User: Which surface of the target does this minibinder cover? The target is an FHA domain-containing protein from Planctomycetota.

Target: MIRITLLENDREVPREFPADVVTVGRSSENALEIKESSISRLHCEIAFVGGKAMLINHAKTNGTLVNGKLVGEAMLKAGDEILIGRVKLRFDGASEGAVPPAVGKGGAGGSGTRKKALHRRRRD

Starting binder: NQRQQQLEEAKTELIISAMRAYRKLREKAKKEFFEKYFREKGIPYDENNKEANKEWRKKIKKLFKEFKKEVEELLEELKKAFQ

Predicted structure:
């Protein structure tokens, strides 16, 4: 469950997404479609991974600001303000429990620490 | 509690590092997808093409699912290390 509020002209339009990723942009293929010329067709996305909410910017021209700071990626906390073009959003929070019931697949078995191509070998 | 806060900080660092790697992988995959798509269709390259972007979005959904699984496995290993 990802919760986002669209802030328009003194109005708040809360939205809830029963998913672990929400794409945001001008295209109708986004989970949150915003018909606004100042944003990209796929502008950013919000993902819930490992109990944390993350924003990933995909816009090249206008960028994505989180609490007034331009980001390529950012950890989100409830109440964070997101500005994309002229559109303002508020991140209201994310939680587990809205995922489809068919997510019971077993994980990789290995006894040691395993990292694949998506991550650096270690953290510090 | 100090120990719980240290674990949460380690999780945050791991996720941030993983997201940076995923962003780079996704940018590379996007370039390769669009170059192949327009080459195979024999039409002019247009990054805003609606059908190309629709197919690309299907591909990135799968890419994200694999990324999420790997991150969650790494986080479980991290949690065990703090026990």
């Amino acid at each position: 469950m990802i919760r986002i509020t669209l802030l328009e002209n003194d109005r708040e339009v809360p939205r809830e997404f029963p998913a672990d990723v929400v794409t945001v942009g001008r295209s109708s293929e986004n989970a949150l479609e915003i018909k606004e010329s100042s944003i990209s067709r796929l502008h950013c996305e919000i993902a819930f991974v490992g109990g944390k909410a993350m924003l990933i910017n995909h816009a090249k021209t206008n960028g994505t600001l989180v609490n007034g700071k331009l980001v390529g990626e950012a950890m989100l906390k409830a109440g964070d303000e997101i500005l994309i073009g002229r559109v303002k959003l508020r991140f209201d929070g994310a939680s587990e429990g809205a995922v489809p019931p068919a997510v019971g697949k077993g994980g990789a078995g290995g006894s040691g620490t395993r990292k694949k191509a998506l991550h650096r070998r270690r953290r510090d | 509690n100090q120990r719980q806060q240290q674990l949460e900080e380690a999780k945050t660092e791991l996720i941030i590092s993983a997201m940076r790697a995923y962003r780079k992988l996704r940018e590379k995959a996007k370039k390769e997808f669009f170059e192949k798509y327009f080459r195979e269709k024999g039409i002019p390259y247009d990054e805003n093409n609606k059908e190309a972007n629709k197919e690309w979005r299907k591909k990135i959904k799968k890419l994200f699912k694999e990324f999420k699984k790997e991150v969650e496995e790494l986080l479980e290993e991290l949690k065990k290390a703090f026990q």

Advisor: Its two helices cover target strands bearing hydrophobic V21, V49, M54, I56 and M75, bordered by acidic D20, E29, E45 and E73 and basic K52. The structures are modeled, so every effect on binding is a prediction rather than a measurement. Each variant is built from, and compared with, the best design so far, called the reference.

User: How does N48E rate as a change to the binder?

Advisor: Strongly beneficial, by prediction, and it becomes the reference. In the binder's loop, asparagine only grazes target R41, whereas glutamate forms a salt bridge with it. That pairing probably outweighs binder T12 slipping off target M75 as the pose shifts.

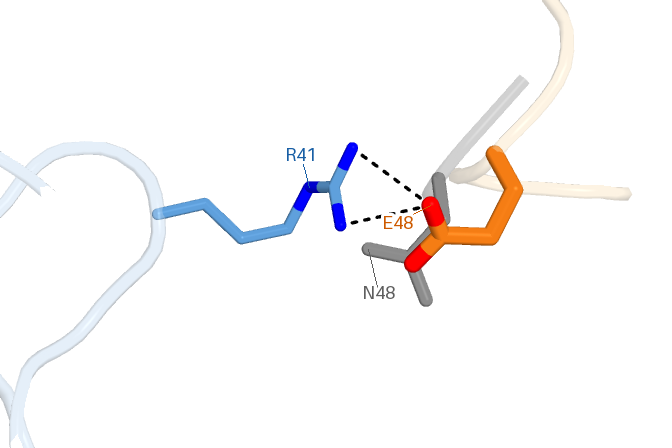
N48E beside target R41, with the old side chain gray, the new one orange and target residues blue. The close-ups each come from a single predicted structure, whose polar contacts are dashed; the text follows the consensus of the predictions, so the two can differ.

User: Does R23K improve binding?

Advisor: No, predicted binding is far worse. This helix 1 arginine lies against target I56 and G72 and pairs with E73. Lysine keeps I56 and hydrogen-bonds to the target's N57 backbone but loses the salt bridge, suggesting that arginine's reach and shape matter beyond its charge.

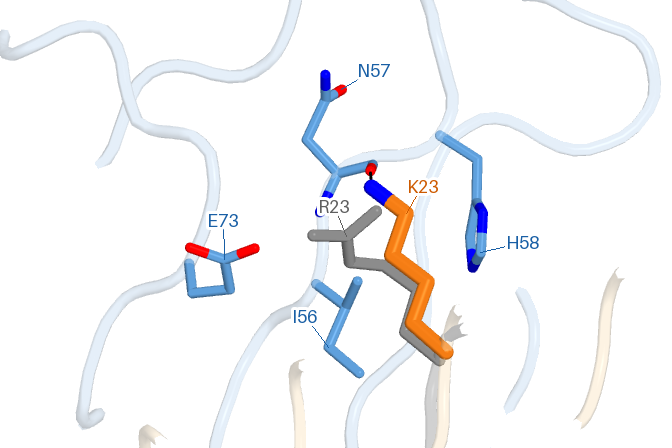
R23K near target I56, N57, H58 and E73.

User: Does F67H with L75Y weaken or strengthen the association?

Advisor: It is expected to weaken it greatly. On helix 2, F67 covers target M54 and I56, while L75 meets target G50. More polar replacements may suit these spots poorly, but the variant cannot be placed reliably, and neither mutation can be singled out.

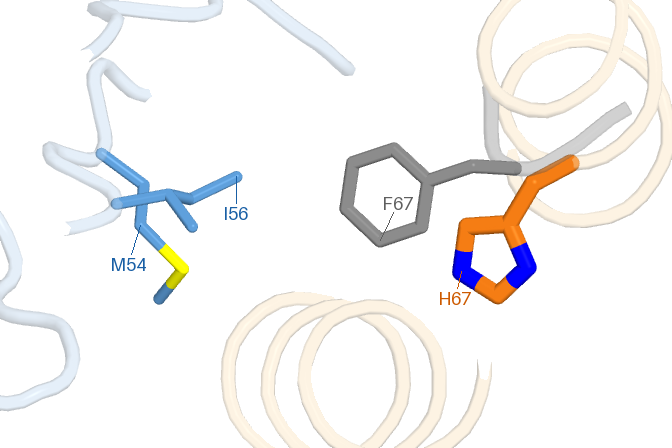
F67H near target M54 and I56.

User: Rate I15F, R57D and V71R together.

Advisor: Very harmful in the prediction, with no dependable pose. In the reference, I15 touches target K52 and M75, R57 pairs with target E29, and V71 rests on target V49. Crowding, acid facing acid, and charge against a hydrophobic patch are all plausible causes.

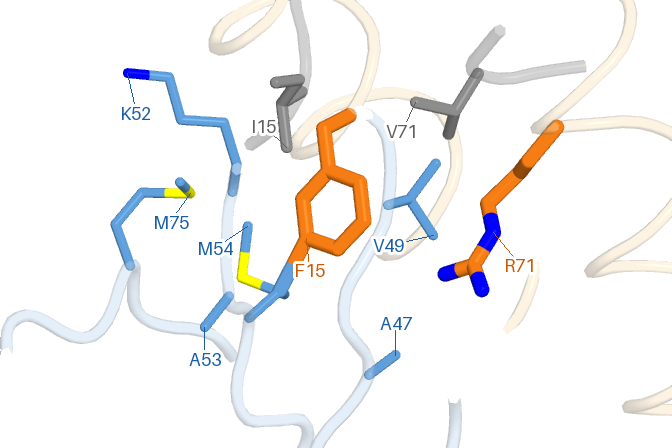
I15F and V71R around target V49, K52, M54 and M75.

User: Do R23H and K68A make it bind better?

Advisor: No, it is predicted to bind worse. H23 settles against target H58, giving up I56, G72 and the E73 salt bridge, while A68 cannot pair with target D20. Either lost charge pair could contribute.

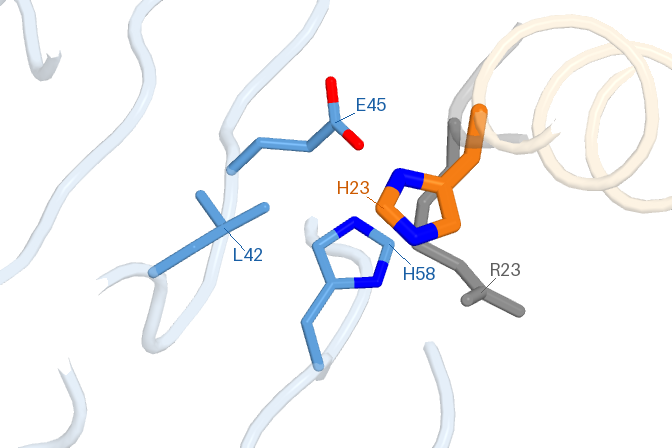
R23H near target L42, E45 and H58.

User: Does the T12N, R57K and F64W variant weaken or strengthen the association?

Advisor: It strengthens the modeled association greatly, in a different pose, and all three mutations carry forward. T12 only brushed target M75, whereas N12 packs there and hydrogen-bonds to target K52. K57 keeps the salt bridge to target E29. W64 still covers target V21 and V49 and adds a hydrogen bond to D20, which phenylalanine's ring cannot donate. The new bonds may help, though their shares cannot be separated.

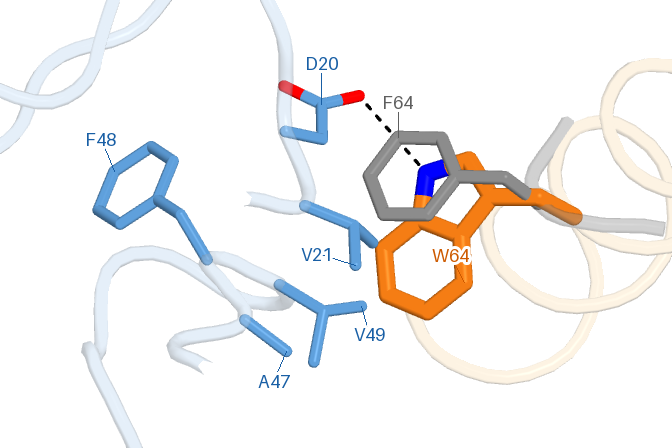
F64W among target D20, V21, A47 and V49.

User: How would you rate I15V, R20A and E70K?

Advisor: Harmful, the prediction says. The shorter V15 keeps target K52 but loses V49 and G50, and A20 drops the salt bridge to target E73. Position 70 has no lasting contact either way, so the first two are likelier causes.

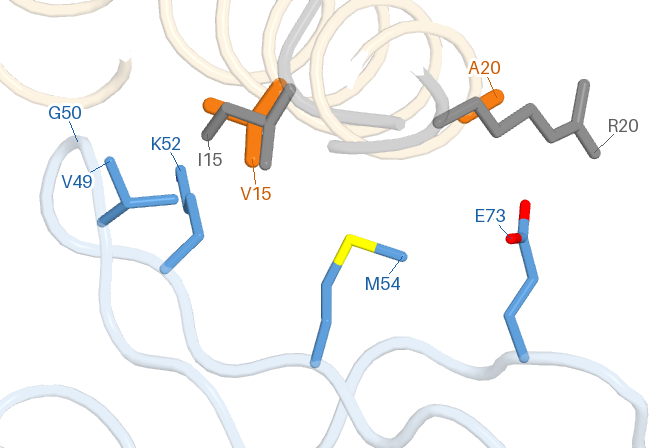
I15V and R20A near target V49, G50, K52 and E73.

User: Is binding better with I16T and A21P?

Advisor: Yes, predicted binding goes up, and this becomes the reference. I16 sat against target M54 and M75, which T16 only skims, and position 21 makes no steady contact before or after. The shifted pose brings binder M19 onto target I56 and binder W64 onto target A47, but other contacts vanish. Proline usually disturbs a helix, and the contacts do not clearly explain the gain.

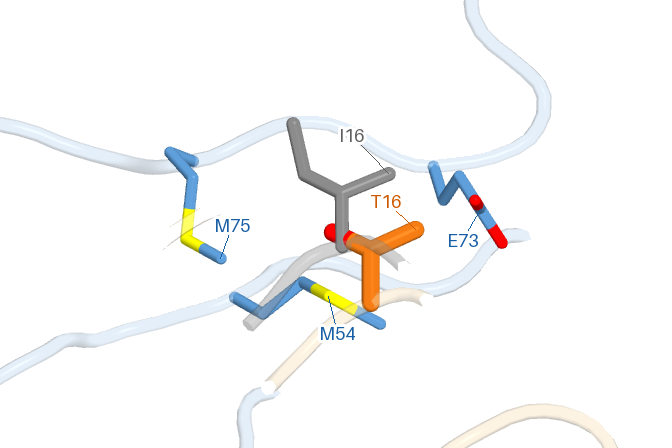
I16T beside target M54, E73 and M75.

User: Do I15D, K24L and L25E loosen or tighten the complex?

Advisor: They are predicted to loosen it greatly, leaving the pose uncertain. I15 nestles among target V49, K52 and M75, and L25 touches target L118. Acids probably suit these nonpolar contacts badly, since burying a charge is costly.

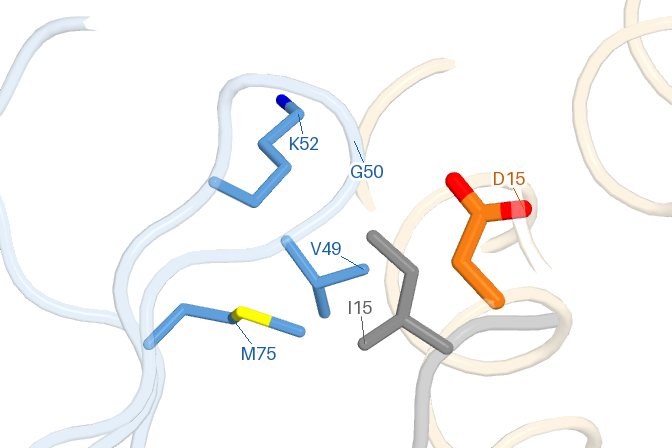
I15D, overlaid on the reference pose, near target V49, K52 and M75.

User: Rate E66L.

Advisor: Neutral, as modeled, so the reference keeps E66. Neither side chain steadily engages the target, which fits the lack of effect.

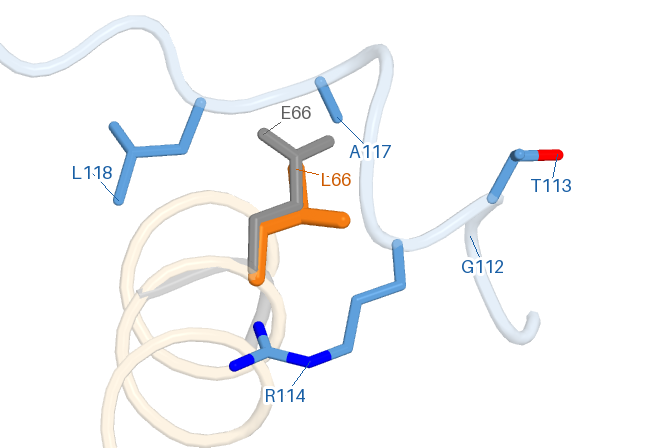
E66L with target R114, A117 and L118.

User: Does K50H help it bind?

Advisor: No, predicted binding stays about the same, and K50 remains. Histidine replaces the salt bridge to target E29 with a hydrogen bond, apparently an adequate substitute.

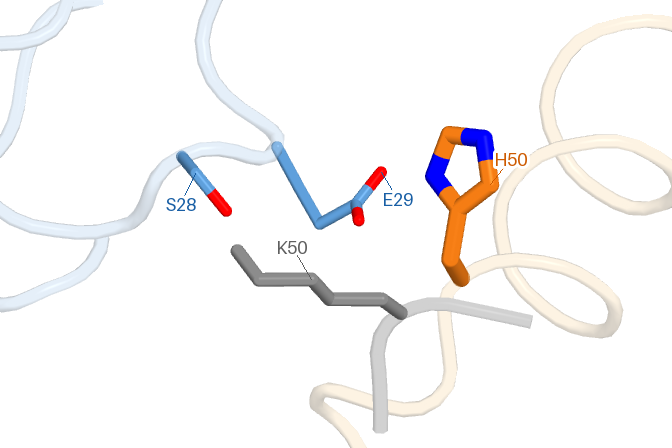
K50H beside target S28 and E29.

User: Do K11Y and R26H weaken or strengthen the association?

Advisor: They weaken it in the model. K11 lies along target K52, which Y11 hardly reaches, and H26 loses arginine's salt bridge to target E45. Either loss on helix 1 could be responsible.

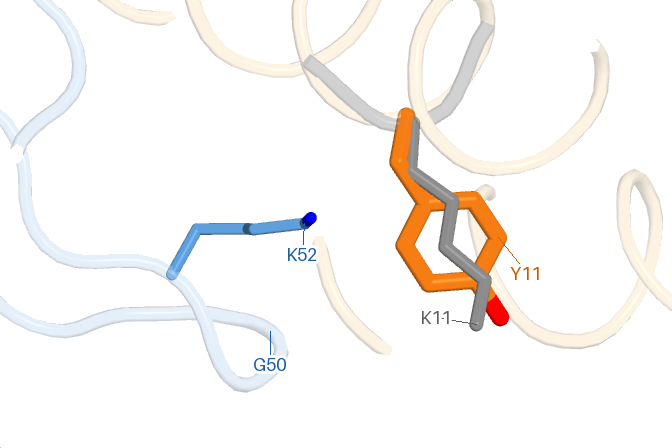
K11Y near target G50 and K52.

User: How does E48D rate?

Advisor: It is expected to be neutral, so E48 stays. In the current reference, glutamate hydrogen-bonds to target S27, while aspartate pairs with target R41. Either acid seems able to find a partner in these loops.

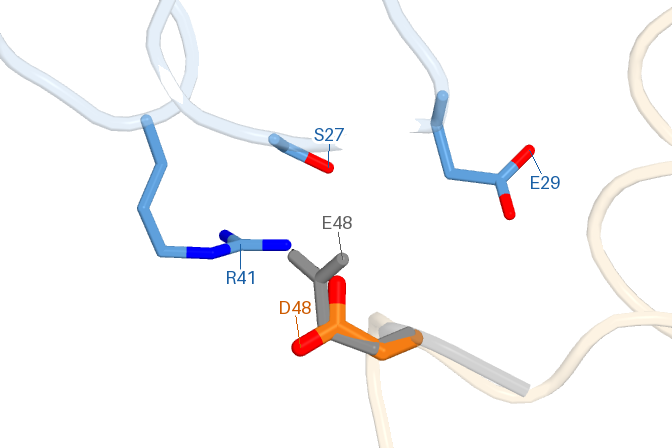
E48D among target S27, E29 and R41.

User: Does I15G with E72L bind better?

Advisor: No, computed binding is far worse, and the pose changes. L72 removes a negative charge near target E96 and touches V49, but G15 gives up isoleucine's packing against target V49, K52 and M75. That loss, perhaps with glycine's tendency to loosen helices, probably dominates.

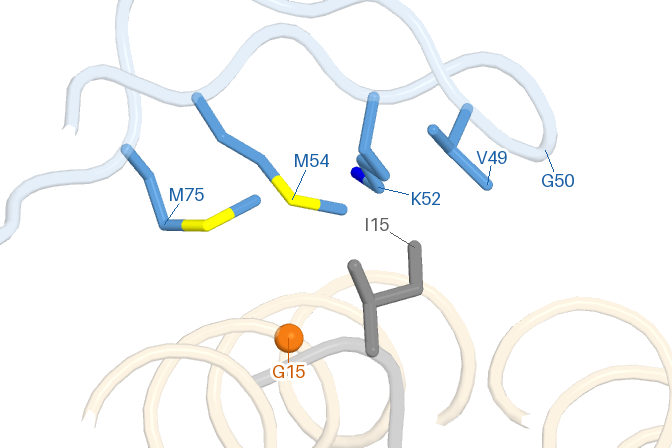
I15G near target V49, K52, M54 and M75.

User: Is the association weaker or stronger with M19V, E48L and K68R?

Advisor: Much weaker, by prediction. V19 still meets target M54 and I56, but L48 loses the hydrogen bond to target S27, and R68 pairs with target D20 but no longer E96. Binder I15 also leaves target V49 and M75. No single cause stands out.

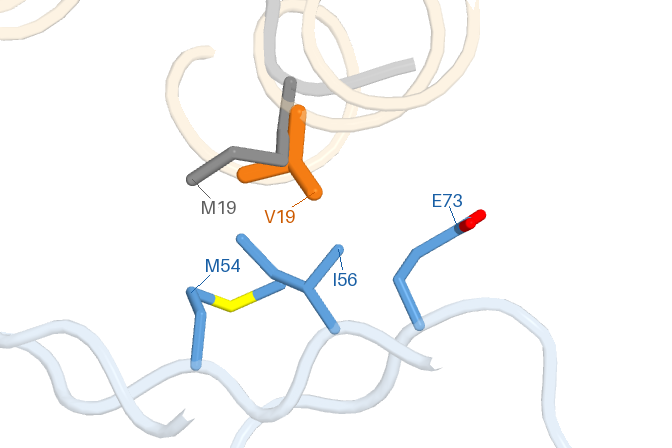
M19V beside target M54, I56 and E73.

User: Rate R20Y, K68N and L75Y.

Advisor: Very harmful to modeled binding. Neither tyrosine holds a contact, so target E73 loses its salt bridge from position 20 and target G50 its leucine cover. N68 hydrogen-bonds to that glycine's backbone, probably a poor trade for salt bridges to target D20 and E96.

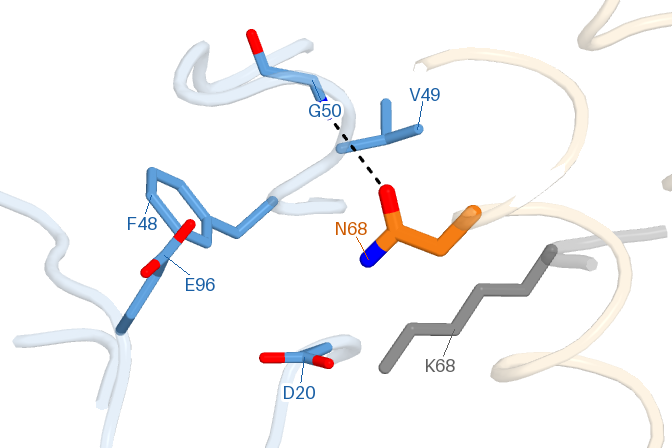
K68N near target D20, V49, G50 and E96.

User: Does K50L improve binding?

Advisor: No, it is expected to bind worse. Leucine only brushes target E29, and binder E48 loses its bond to target S27. Since histidine is tolerated, position 50 seems to need a polar partner for E29 more than a full charge.

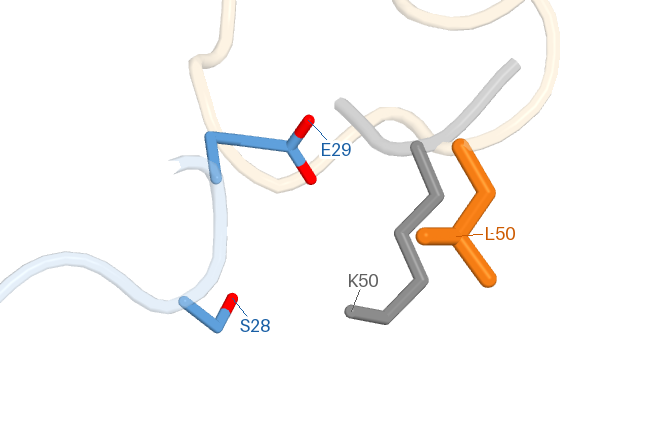
K50L beside target S28 and E29.

User: Does V71D weaken or strengthen the association?

Advisor: It sharply weakens the predicted association, and no reliable pose emerges. Valine rests on target V49, where aspartate would probably have to shed water without a compensating partner.

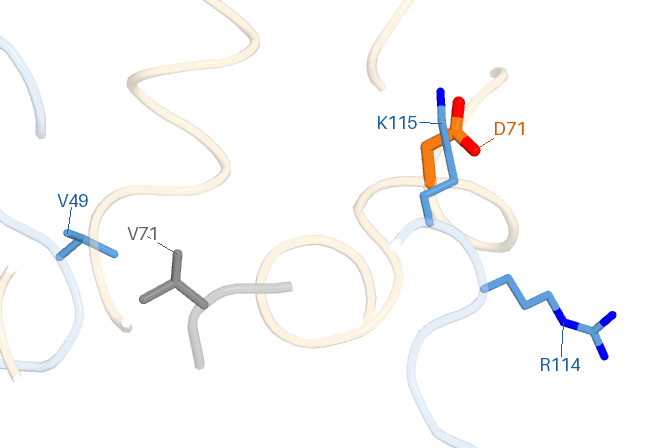
V71D, overlaid on the reference pose, with target V49, R114 and K115.

User: Which design is best overall?

Advisor: The one carrying T12N, I16T, A21P, N48E, R57K and F64W. It is predicted to bind far better than the start, with a confidently modeled interface.

Final binder: NQRQQQLEEAKNELITSAMRPYRKLREKAKKEFFEKYFREKGIPYDEENKEANKEWKKKIKKLWKEFKKEVEELLEELKKAFQ

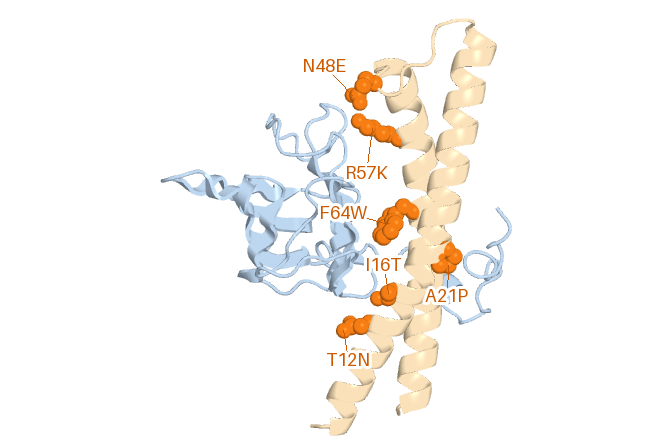
The final complex, with the target pale blue, the binder pale orange and side chains that differ from the start as orange spheres.

User: What does this target want from a binder?

Advisor: The predictions favor a hydrophobic center, with binder I15, W64 and V71 around target V49, M19 on target M54 and I56, and L75 on target G50. Hydrogen bonds from N12 to target K52 and from W64 to target D20 may help, though they arrived together.

Around that center, they favor positive side chains facing the target's acids: R20 and R23 at E73, R26 at E45, K57 at E29, and K68 at D20 and E96. Binder position 48 does well with either acid, and position 50 with lysine or histidine.

Single mutations argue against lysine at 23, leucine at 50 and aspartate at 71. Combined mutations suggest, less certainly, avoiding a smaller or charged residue at 15 and any loss of the surrounding salt bridges.